An isoleucine set between a glycine and a glutamate offers a hydrophobic foothold on the target, a DUF3060 domain-containing protein from Pseudomonas. It belongs to a site made mostly of glycine-rich loops, faced here by a helical minibinder of 64 residues. All structures and changes in binding described are computational predictions, not observations.

Target sequence: MNRMQKLGGLLAGMALTALAQAEPLNIEGIGLSRDISCKGQDVNISGNANVIHLKGDCGAVEVSGSEHKVTLGTAKSLSVSGAEHEVVAERVNALSVDTLNNQVRTAVVAGEQSTPITVAGTGQKLDLRLEGETRLDVSGIEQQVRWSSDEPQVQLSGADNKVERQ

Starting binder: MSESEEELKKKFLIKEFEKDPESYEKAVEYLEKVKDPEVKEELKKEIKDIMKRKVKEMVKQALQ

Modelled complex:
């Protein structure tokens, strides 16, 4: 996917306010099982086939690699990339799902401005409860997005993508 | 575009996507436009197969 640009974006974003927040939690492994309480920190999950339960209020949660099973309470943002992940959250304030055959279920709660939800890649399956004004951008191939509650603005492109009210 | 032209364009885009993962967007854009259902199904299948192989390679590299 966008392999070169990931290296540049992470270094700049947290320097000025980090004094009030903990450093990101990095979970990398194969077949790990972890139960972690968030207190506002960002979380990065990578590797393969980890089972991660996040409790409390997380910052940005990033799930990459393959075949993770992740549950979480709340997050400022949730990004799911890579392949074959299963992610269930209670509620997030922004959502991005890409790459291959991920499954995500969560509420998405909009902020003061319209909240983006991006679905790209191939074969993603999402079940979303939408609260407030959201913008659902679905591209790629064979995406399946079901939404409920508040109607989003939908932009649909690609092939064999389905966005429907459940 | 004619059916033989669509077949040739399909083959070209598949080769480009094999070489460069950033051409995924162009391949999907063309997939939207293909009218011949056999060409459309084959292009869709090839894009998905290439994506699966590239993801497997990226995961293997990250785990080393």
């Amino acid at each position: 996917m966008n392999r070169m640009q990931k290296l540049g974006g992470l270094l700049a974003g947290m320097a000025l306010t980090a004094l009030a927040q903990a450093e990101p939690l990095n979970i990398e492994g194969i077949g790990l099982s972890r139960d972690i309480s968030c207190k506002g920190q960002d979380v990065n999950i990578s590797g393969n086939a980890n089972v991660i339960h996040l409790k409390g209020d997380c910052g940005a949660v990033e799930v990459s690699g393959s075949e993770h099973k992740v549950t979480l309470g709340t997050a400022k943002s949730l990004s799911v990339s890579g392949a074959e992940h299963e992610v269930v959250a209670e509620r997030v304030n922004a959502l991005s799902v890409d790459t291959l055959n991920n499954q995500v279920r969560t509420a998405v709660v909009a902020g003061e401005q319209s909240t983006p939800i991006t679905v790209a890649g191939t074969g993603q399956k999402l079940d979303l409860r939408l609260e407030g004004e959201t913008r659902l951008d679905v591209s790629g191939i064979e995406q399946q997005v079901r939404w409920s509650s508040d109607e989003p603005q939908v932009q649909l492109s690609g092939a064999d993508n389905k966005v429907e009210r459940q | 575009m004619s059916e033989s032209e669509e077949e040739l364009k399909k083959k070209f885009l598949i080769k480009e996507f094999e070489k460069d993962p950033e051409s995924y967007e162009k391949a999907v854009e063309y997939l939207e436009k293909v009218k011949d259902p056999e060409v459309k199904e084959e292009l869709k299948k090839e894009i998905k197969d290439i994506m699966k192989r590239k993801v497997k390679e990226m995961v293997k590299q990250a785990l080393q």

Initially, the binder's helix 2 rests Tyr24 against target Gly121 and Thr122, and Val28 against target Gly140 and Ile141. Helix 3 runs from the target's acidic Glu142 and Asp160, past Leu100, to Ile30. Each trial edits the reference, meaning the best binder so far.

## Trial 1

Lys44Asn with Val59Gln ranks worse than the starting design. In helix 3, Lys44 forms salt bridges with target Glu142 and Asp160, while Val59 only grazes target Gly65 and Ser66. The variant cannot be placed reliably, but a short, neutral asparagine would forfeit those bridges.

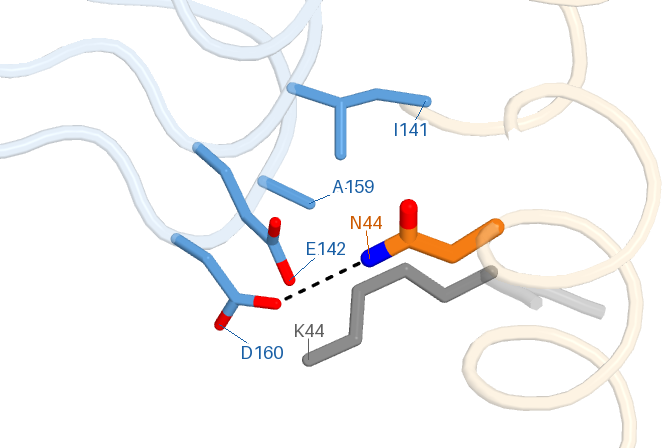
Lys44Asn, with the old side chain gray, the new one orange, and target Ile141, Glu142 and Asp160 blue. Here and below, any dashes link polar atoms that lie close in one sampled model; the text follows the consensus of the predictions, so the two can differ.

## Trial 2

Leu31Ala and Glu32Lys, in helix 2, score above the reference and are carried forward. Ala31 gives up packing on target Ile141, and Lys32 loses the hydrogen bond to the backbone of target Gly158. Gains elsewhere may compensate: binder Lys40 pairs with target Asp160 and binder Met51 meets target Thr122, although binder Glu41 approaches the like-charged target Glu142.

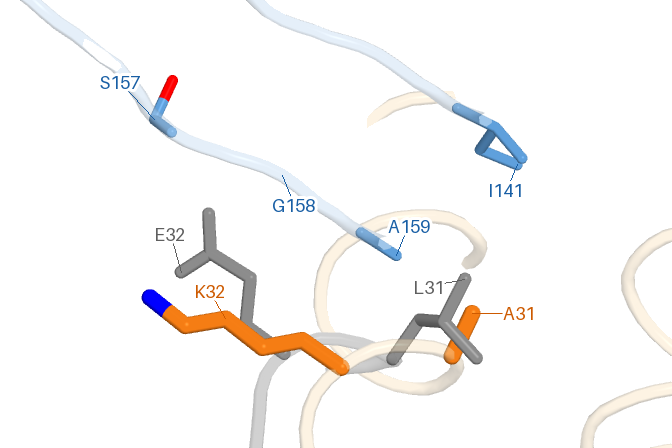
Leu31Ala and Glu32Lys beside target Ile141, Gly158 and Ala159.

## Trial 3

With Lys32Asn, Val55Leu and Ala62Arg, the modelled interaction gets much weaker. Lys32 and Ala62 scarcely reach the target, whereas Val55 sits against its Gly82 and Ala83. Leucine may be too large there, but no dependable structure is available to confirm this.

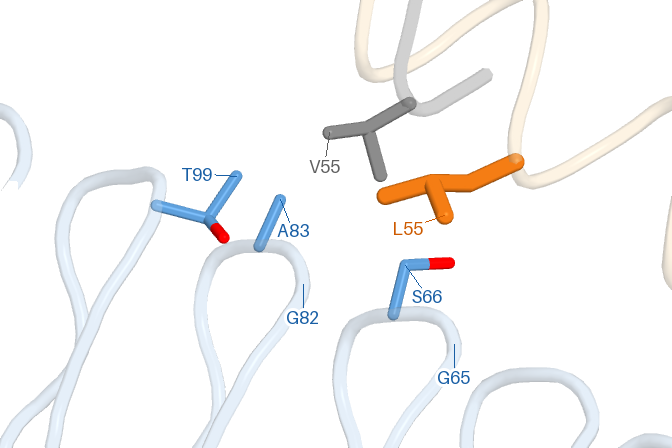
Val55Leu near target Gly82 and Ala83.

## Trial 4

Leu8Glu, Lys52Leu and Val59Glu rank better, giving a new reference. Where Val59 lies against target Gly65, Glu59 reaches target Gly47 and Asn48 and hydrogen-bonds to Asn48 and Ser66. Binder Lys56 also bonds to that serine, and helix 2 gains packing. Leu52 keeps the contact with target Leu100, and position 8 has no lasting partner. The new polar bonds are a plausible cause, though no edit is isolated.

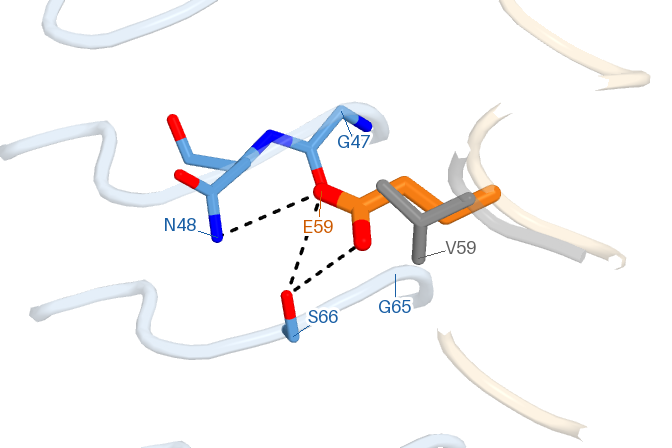
Val59Glu among target Gly47, Asn48, Gly65 and Ser66.

## Trial 5

Lys32Met with Lys48Glu scores far below the reference. Lys32 contacts target Gly158 and Ala159; Lys48 lies along target Leu100 and Thr122 and forms a salt bridge with Glu142. Reversing its charge probably turns attraction into repulsion, although the variant's placement is uncertain.

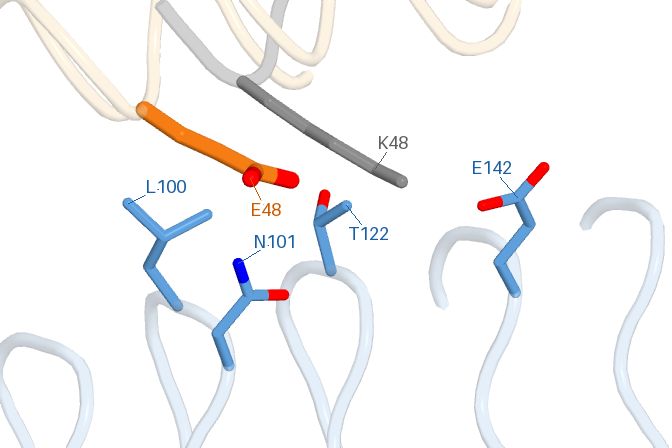
Lys48Glu with target Leu100, Thr122 and Glu142.

## Trial 6

The combination of Tyr24Glu, Lys32Leu and Glu41Lys is far inferior by the score, and yields no trustworthy complex. Tyr24 covers target Gly121, Gly140 and Ile141 and hydrogen-bonds to Thr122 and the Gly121 backbone. Losing that ring may outweigh any relief from removing binder Glu41's charge beside target Glu142.

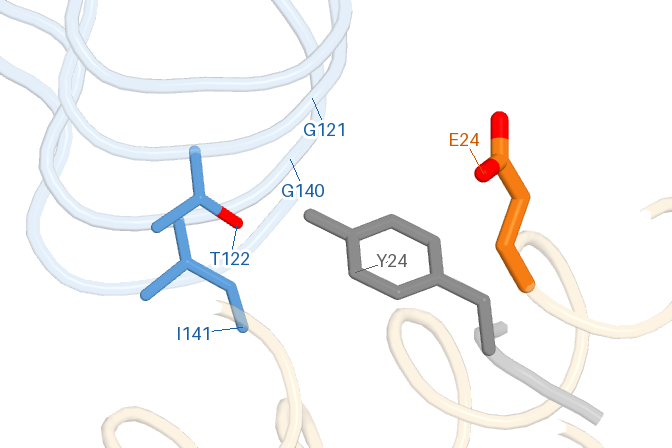
Tyr24Glu against target Gly121, Thr122, Gly140 and Ile141.

## Trial 7

Glu41Tyr, Glu59Leu and Leu63Tyr rank much worse. Leucine cannot make Glu59's hydrogen bonds to target Asn48 and Ser66, and tyrosine may fit poorly where Leu63 meets target Glu28, Ile30 and Gly47. Both explanations rest on the reference, since the variant's position is unresolved.

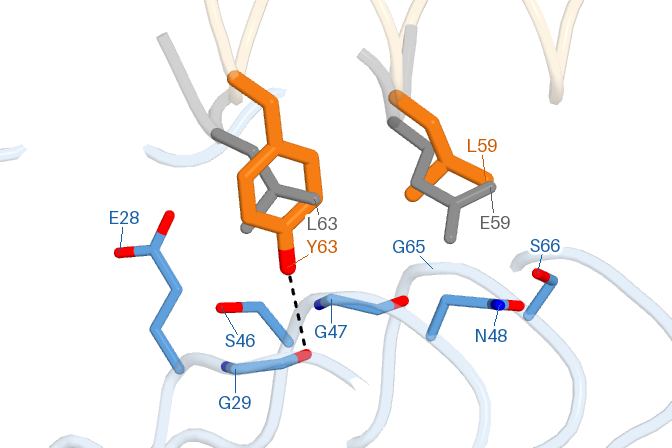
Leu63Tyr and Glu59Leu near target Glu28, Gly47, Asn48 and Ser66.

## Trial 8

After Lys32Thr, Leu52Phe and Val55His, the modelled interaction is far weaker. Thr32 and Phe52 keep their predecessors' partners. His55 leaves target Ala83 but adds hydrogen bonds to target Ser66 and the Gly65 backbone. Meanwhile, binder Tyr24 loses its packing on target Gly121 and Gly140 and its bond to Thr122, suggesting that extra bulk on helix 3 unseats helix 2.

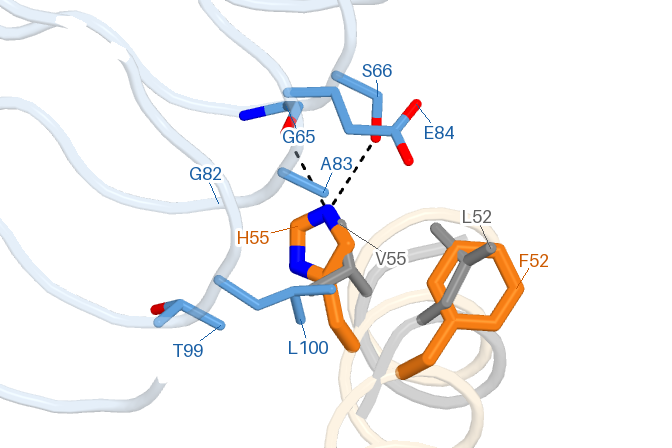
Val55His and Leu52Phe with target Gly65, Ser66, Gly82 and Leu100.

## Trial 9

Val28Lys and Leu63Met score far below the reference. Lys28 still meets target Gly140, Ile141 and Gly158, but binder Lys32 comes away from target Gly158 and Ala159. Of Leu63's partners, Met63 retains only target Ile30. Packing thus thins at both ends of the interface, which may explain the drop.

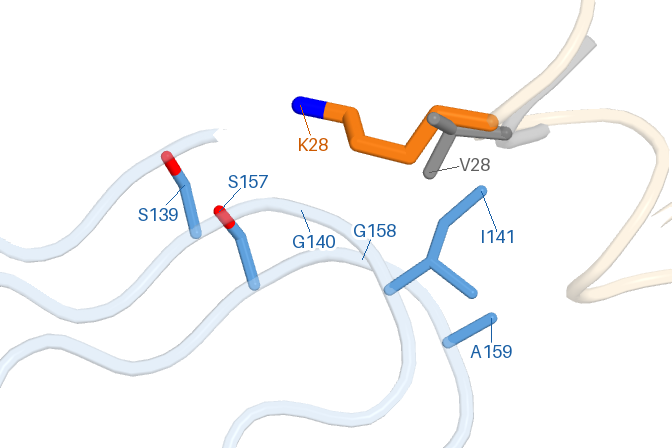
Val28Lys beside target Gly140, Ile141 and Gly158.

## Trial 10

A variant carrying Lys40Glu, Ala62Thr and Leu63Phe ranks far worse and has no well-defined placement. Glu40 would face target Asp160 with a like charge in place of a salt bridge. Ala62 merely brushes target Glu28, while phenylalanine could disturb Leu63's fit against target Ile30.

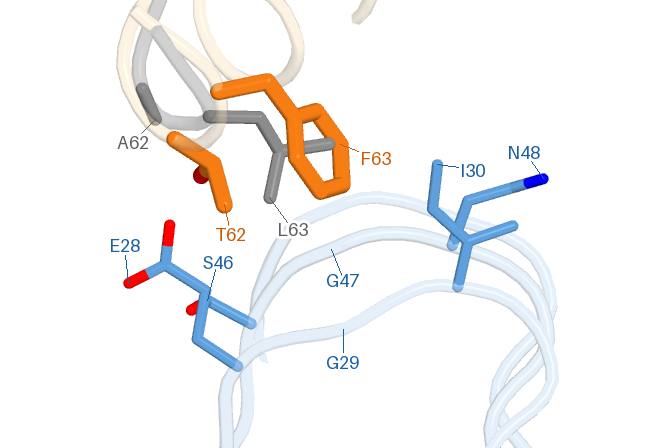
Leu63Phe and Ala62Thr near target Glu28, Ile30 and Gly47.

## Trial 11

Together, Lys32Ile, Ile47Met and Ala62Lys are inferior by the score. Each keeps its target partners: Gly158 and Ala159, Ile141, and a glancing Glu28, respectively. The cost may be indirect, as binder Glu59 loses target Asn48, binder Leu63 loses target Gly47, and binder Glu41 nears the like-charged target Asp160.

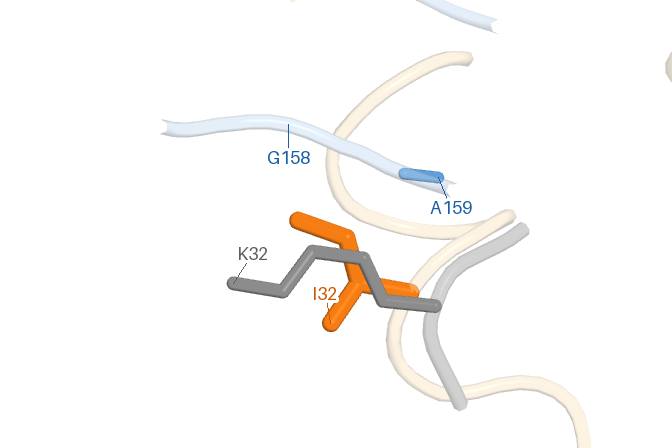
Lys32Ile against target Gly158 and Ala159.

## Trial 12

Tyr24Phe, Val28Ile and Lys44Ile greatly weaken the modelled interaction, leaving no credible arrangement. Phenylalanine lacks the hydroxyl suited to bonding with target Gly121 and Thr122, and Ile44 cannot pair with target Glu142 or Asp160. Either loss could matter, as could Ile28's added bulk near target Gly140.

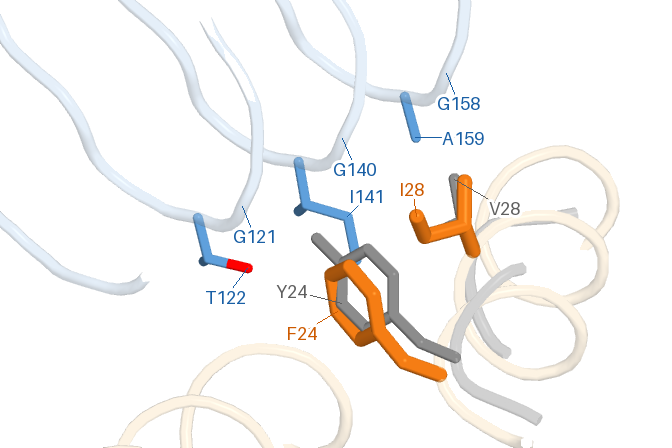
Tyr24Phe and Val28Ile with target Gly121, Thr122, Gly140 and Ile141.

## Trial 13

Met51Gln with Lys54His is superior by the score, and both edits enter the reference. Met51 simply lies across target Thr99, Leu100, Gly121 and Thr122. Gln51 stays against Leu100 and hydrogen-bonds to Thr122 and the Thr99 backbone. Position 54 has no persistent contact before or after, so the amide is the likelier contributor.

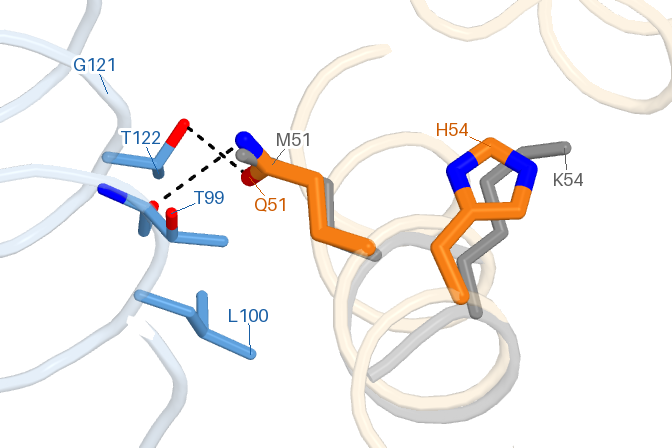
Met51Gln and Lys54His, with target Thr99, Leu100 and Thr122.

## Trial 14

Glu59Ile and Leu63Lys rank far worse. Ile59 rests on target Gly65 and Ser66, without glutamate's hydrogen bonds to Asn48 and Ser66. Lys63 keeps only target Ile30, and helix 2 also loses packing. This end of helix 3 appears to prefer a polar residue at 59 and a hydrophobic one at 63.

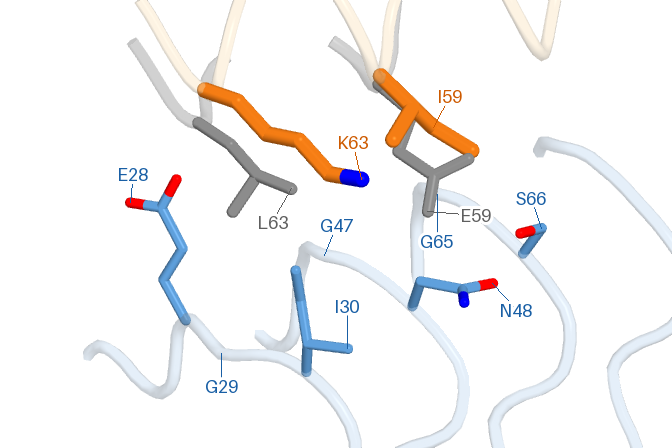
Glu59Ile and Leu63Lys near target Ile30, Asn48 and Ser66.

## Trial 15

Lys44Thr plus Lys48Glu scores far below the reference. Both lysines pair with target Glu142, and Lys44 also with target Asp160. The variant has no reliable placement, but swapping these positive charges for a neutral residue and an acid would be expected to oppose this patch.

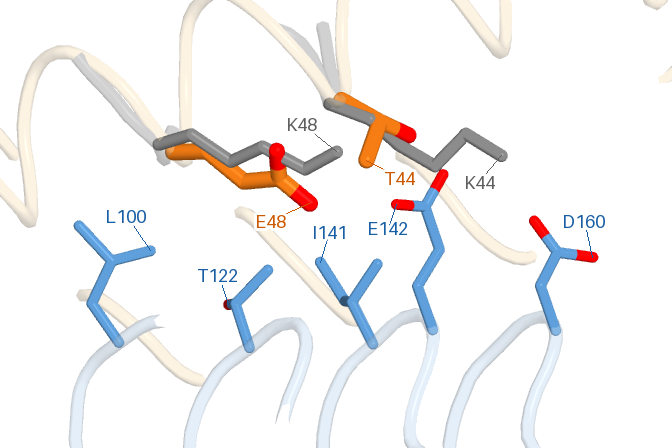
Lys48Glu and Lys44Thr, laid onto the earlier design's pose, beside target Glu142 and Asp160.

## Trial 16

With Glu7Lys, Leu43Phe and Met58Glu, the modelled interaction gets stronger, and the variant becomes the reference. None of these positions touches the target consistently, before or after. Binder Tyr24 gains packing on target Ile141 as binder Ile47 loses it, and binder Glu59 drops its bond to the backbone of target Asn48. These contacts do not explain the gain.

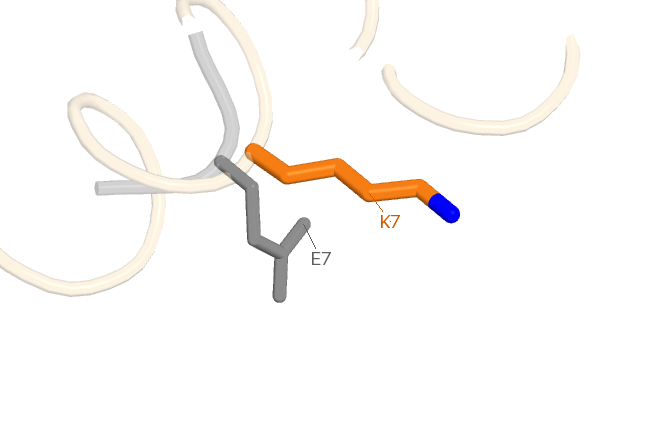
Glu7Lys, with no target residue close enough to draw.

## Trial 17

Lys44Glu, Lys56Asn and Leu63Glu rank much worse, with no dependable complex. Glu44 would confront target Glu142 and Asp160, and Glu63 would replace hydrophobic packing with a charge beside target Glu28. The shorter Asn56 may also miss target Ser66, to which Lys56 hydrogen-bonds.

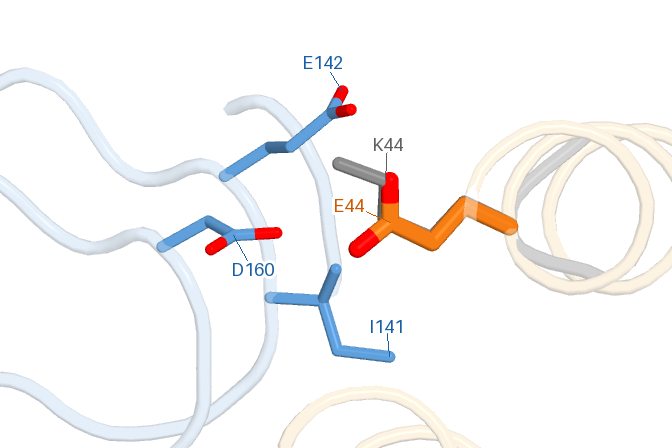
Lys44Glu, laid onto the earlier design's pose, with target Ile141, Glu142 and Asp160.

## What the target asks of a binder

The best design comes from trial 16. It ranks far better than the start, has a confidently predicted interface, and carries Glu7Lys, Leu8Glu, Leu31Ala, Glu32Lys, Leu43Phe, Met51Gln, Lys52Leu, Lys54His, Met58Glu and Val59Glu.

Final binder: MSESEEKEKKKFLIKEFEKDPESYEKAVEYAKKVKDPEVKEEFKKEIKDIQLRHVKEEEKQALQ

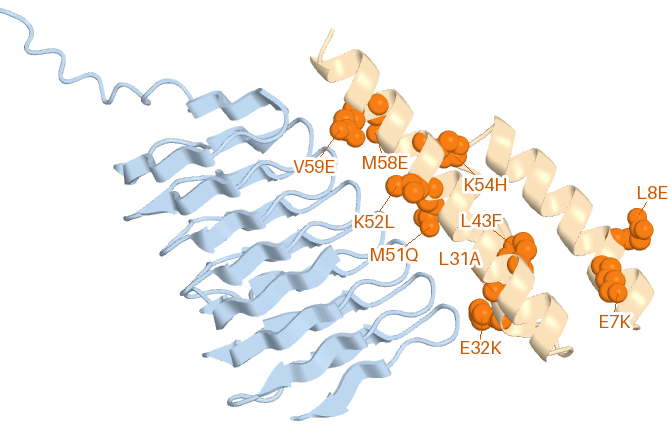
The final complex, with the target pale blue, the binder pale orange and side chains that differ from the start as orange spheres.

Because edits always come in groups, individual preferences are inferred. The predictions favor lysines at binder positions 40, 44 and 48, opposite target Glu142 and Asp160. On helix 2, they favor Tyr24 for both packing and hydrogen bonding, with Val28 and Lys32 against the glycine-rich loops. Along helix 3, they favor hydrogen-bonding side chains at Gln51, facing target Thr99 and Thr122, and at Lys56 and Glu59, facing target Ser66. Modest aliphatic residues suit the rest: Leu52 on target Leu100, Val55 on target Gly82 and Ala83, and Leu63 on target Ile30. The predictions disfavor acids in place of the salt-bridging lysines, extra bulk at 28 or 55, hydrophobic residues at 59, and aromatic or charged residues at 63.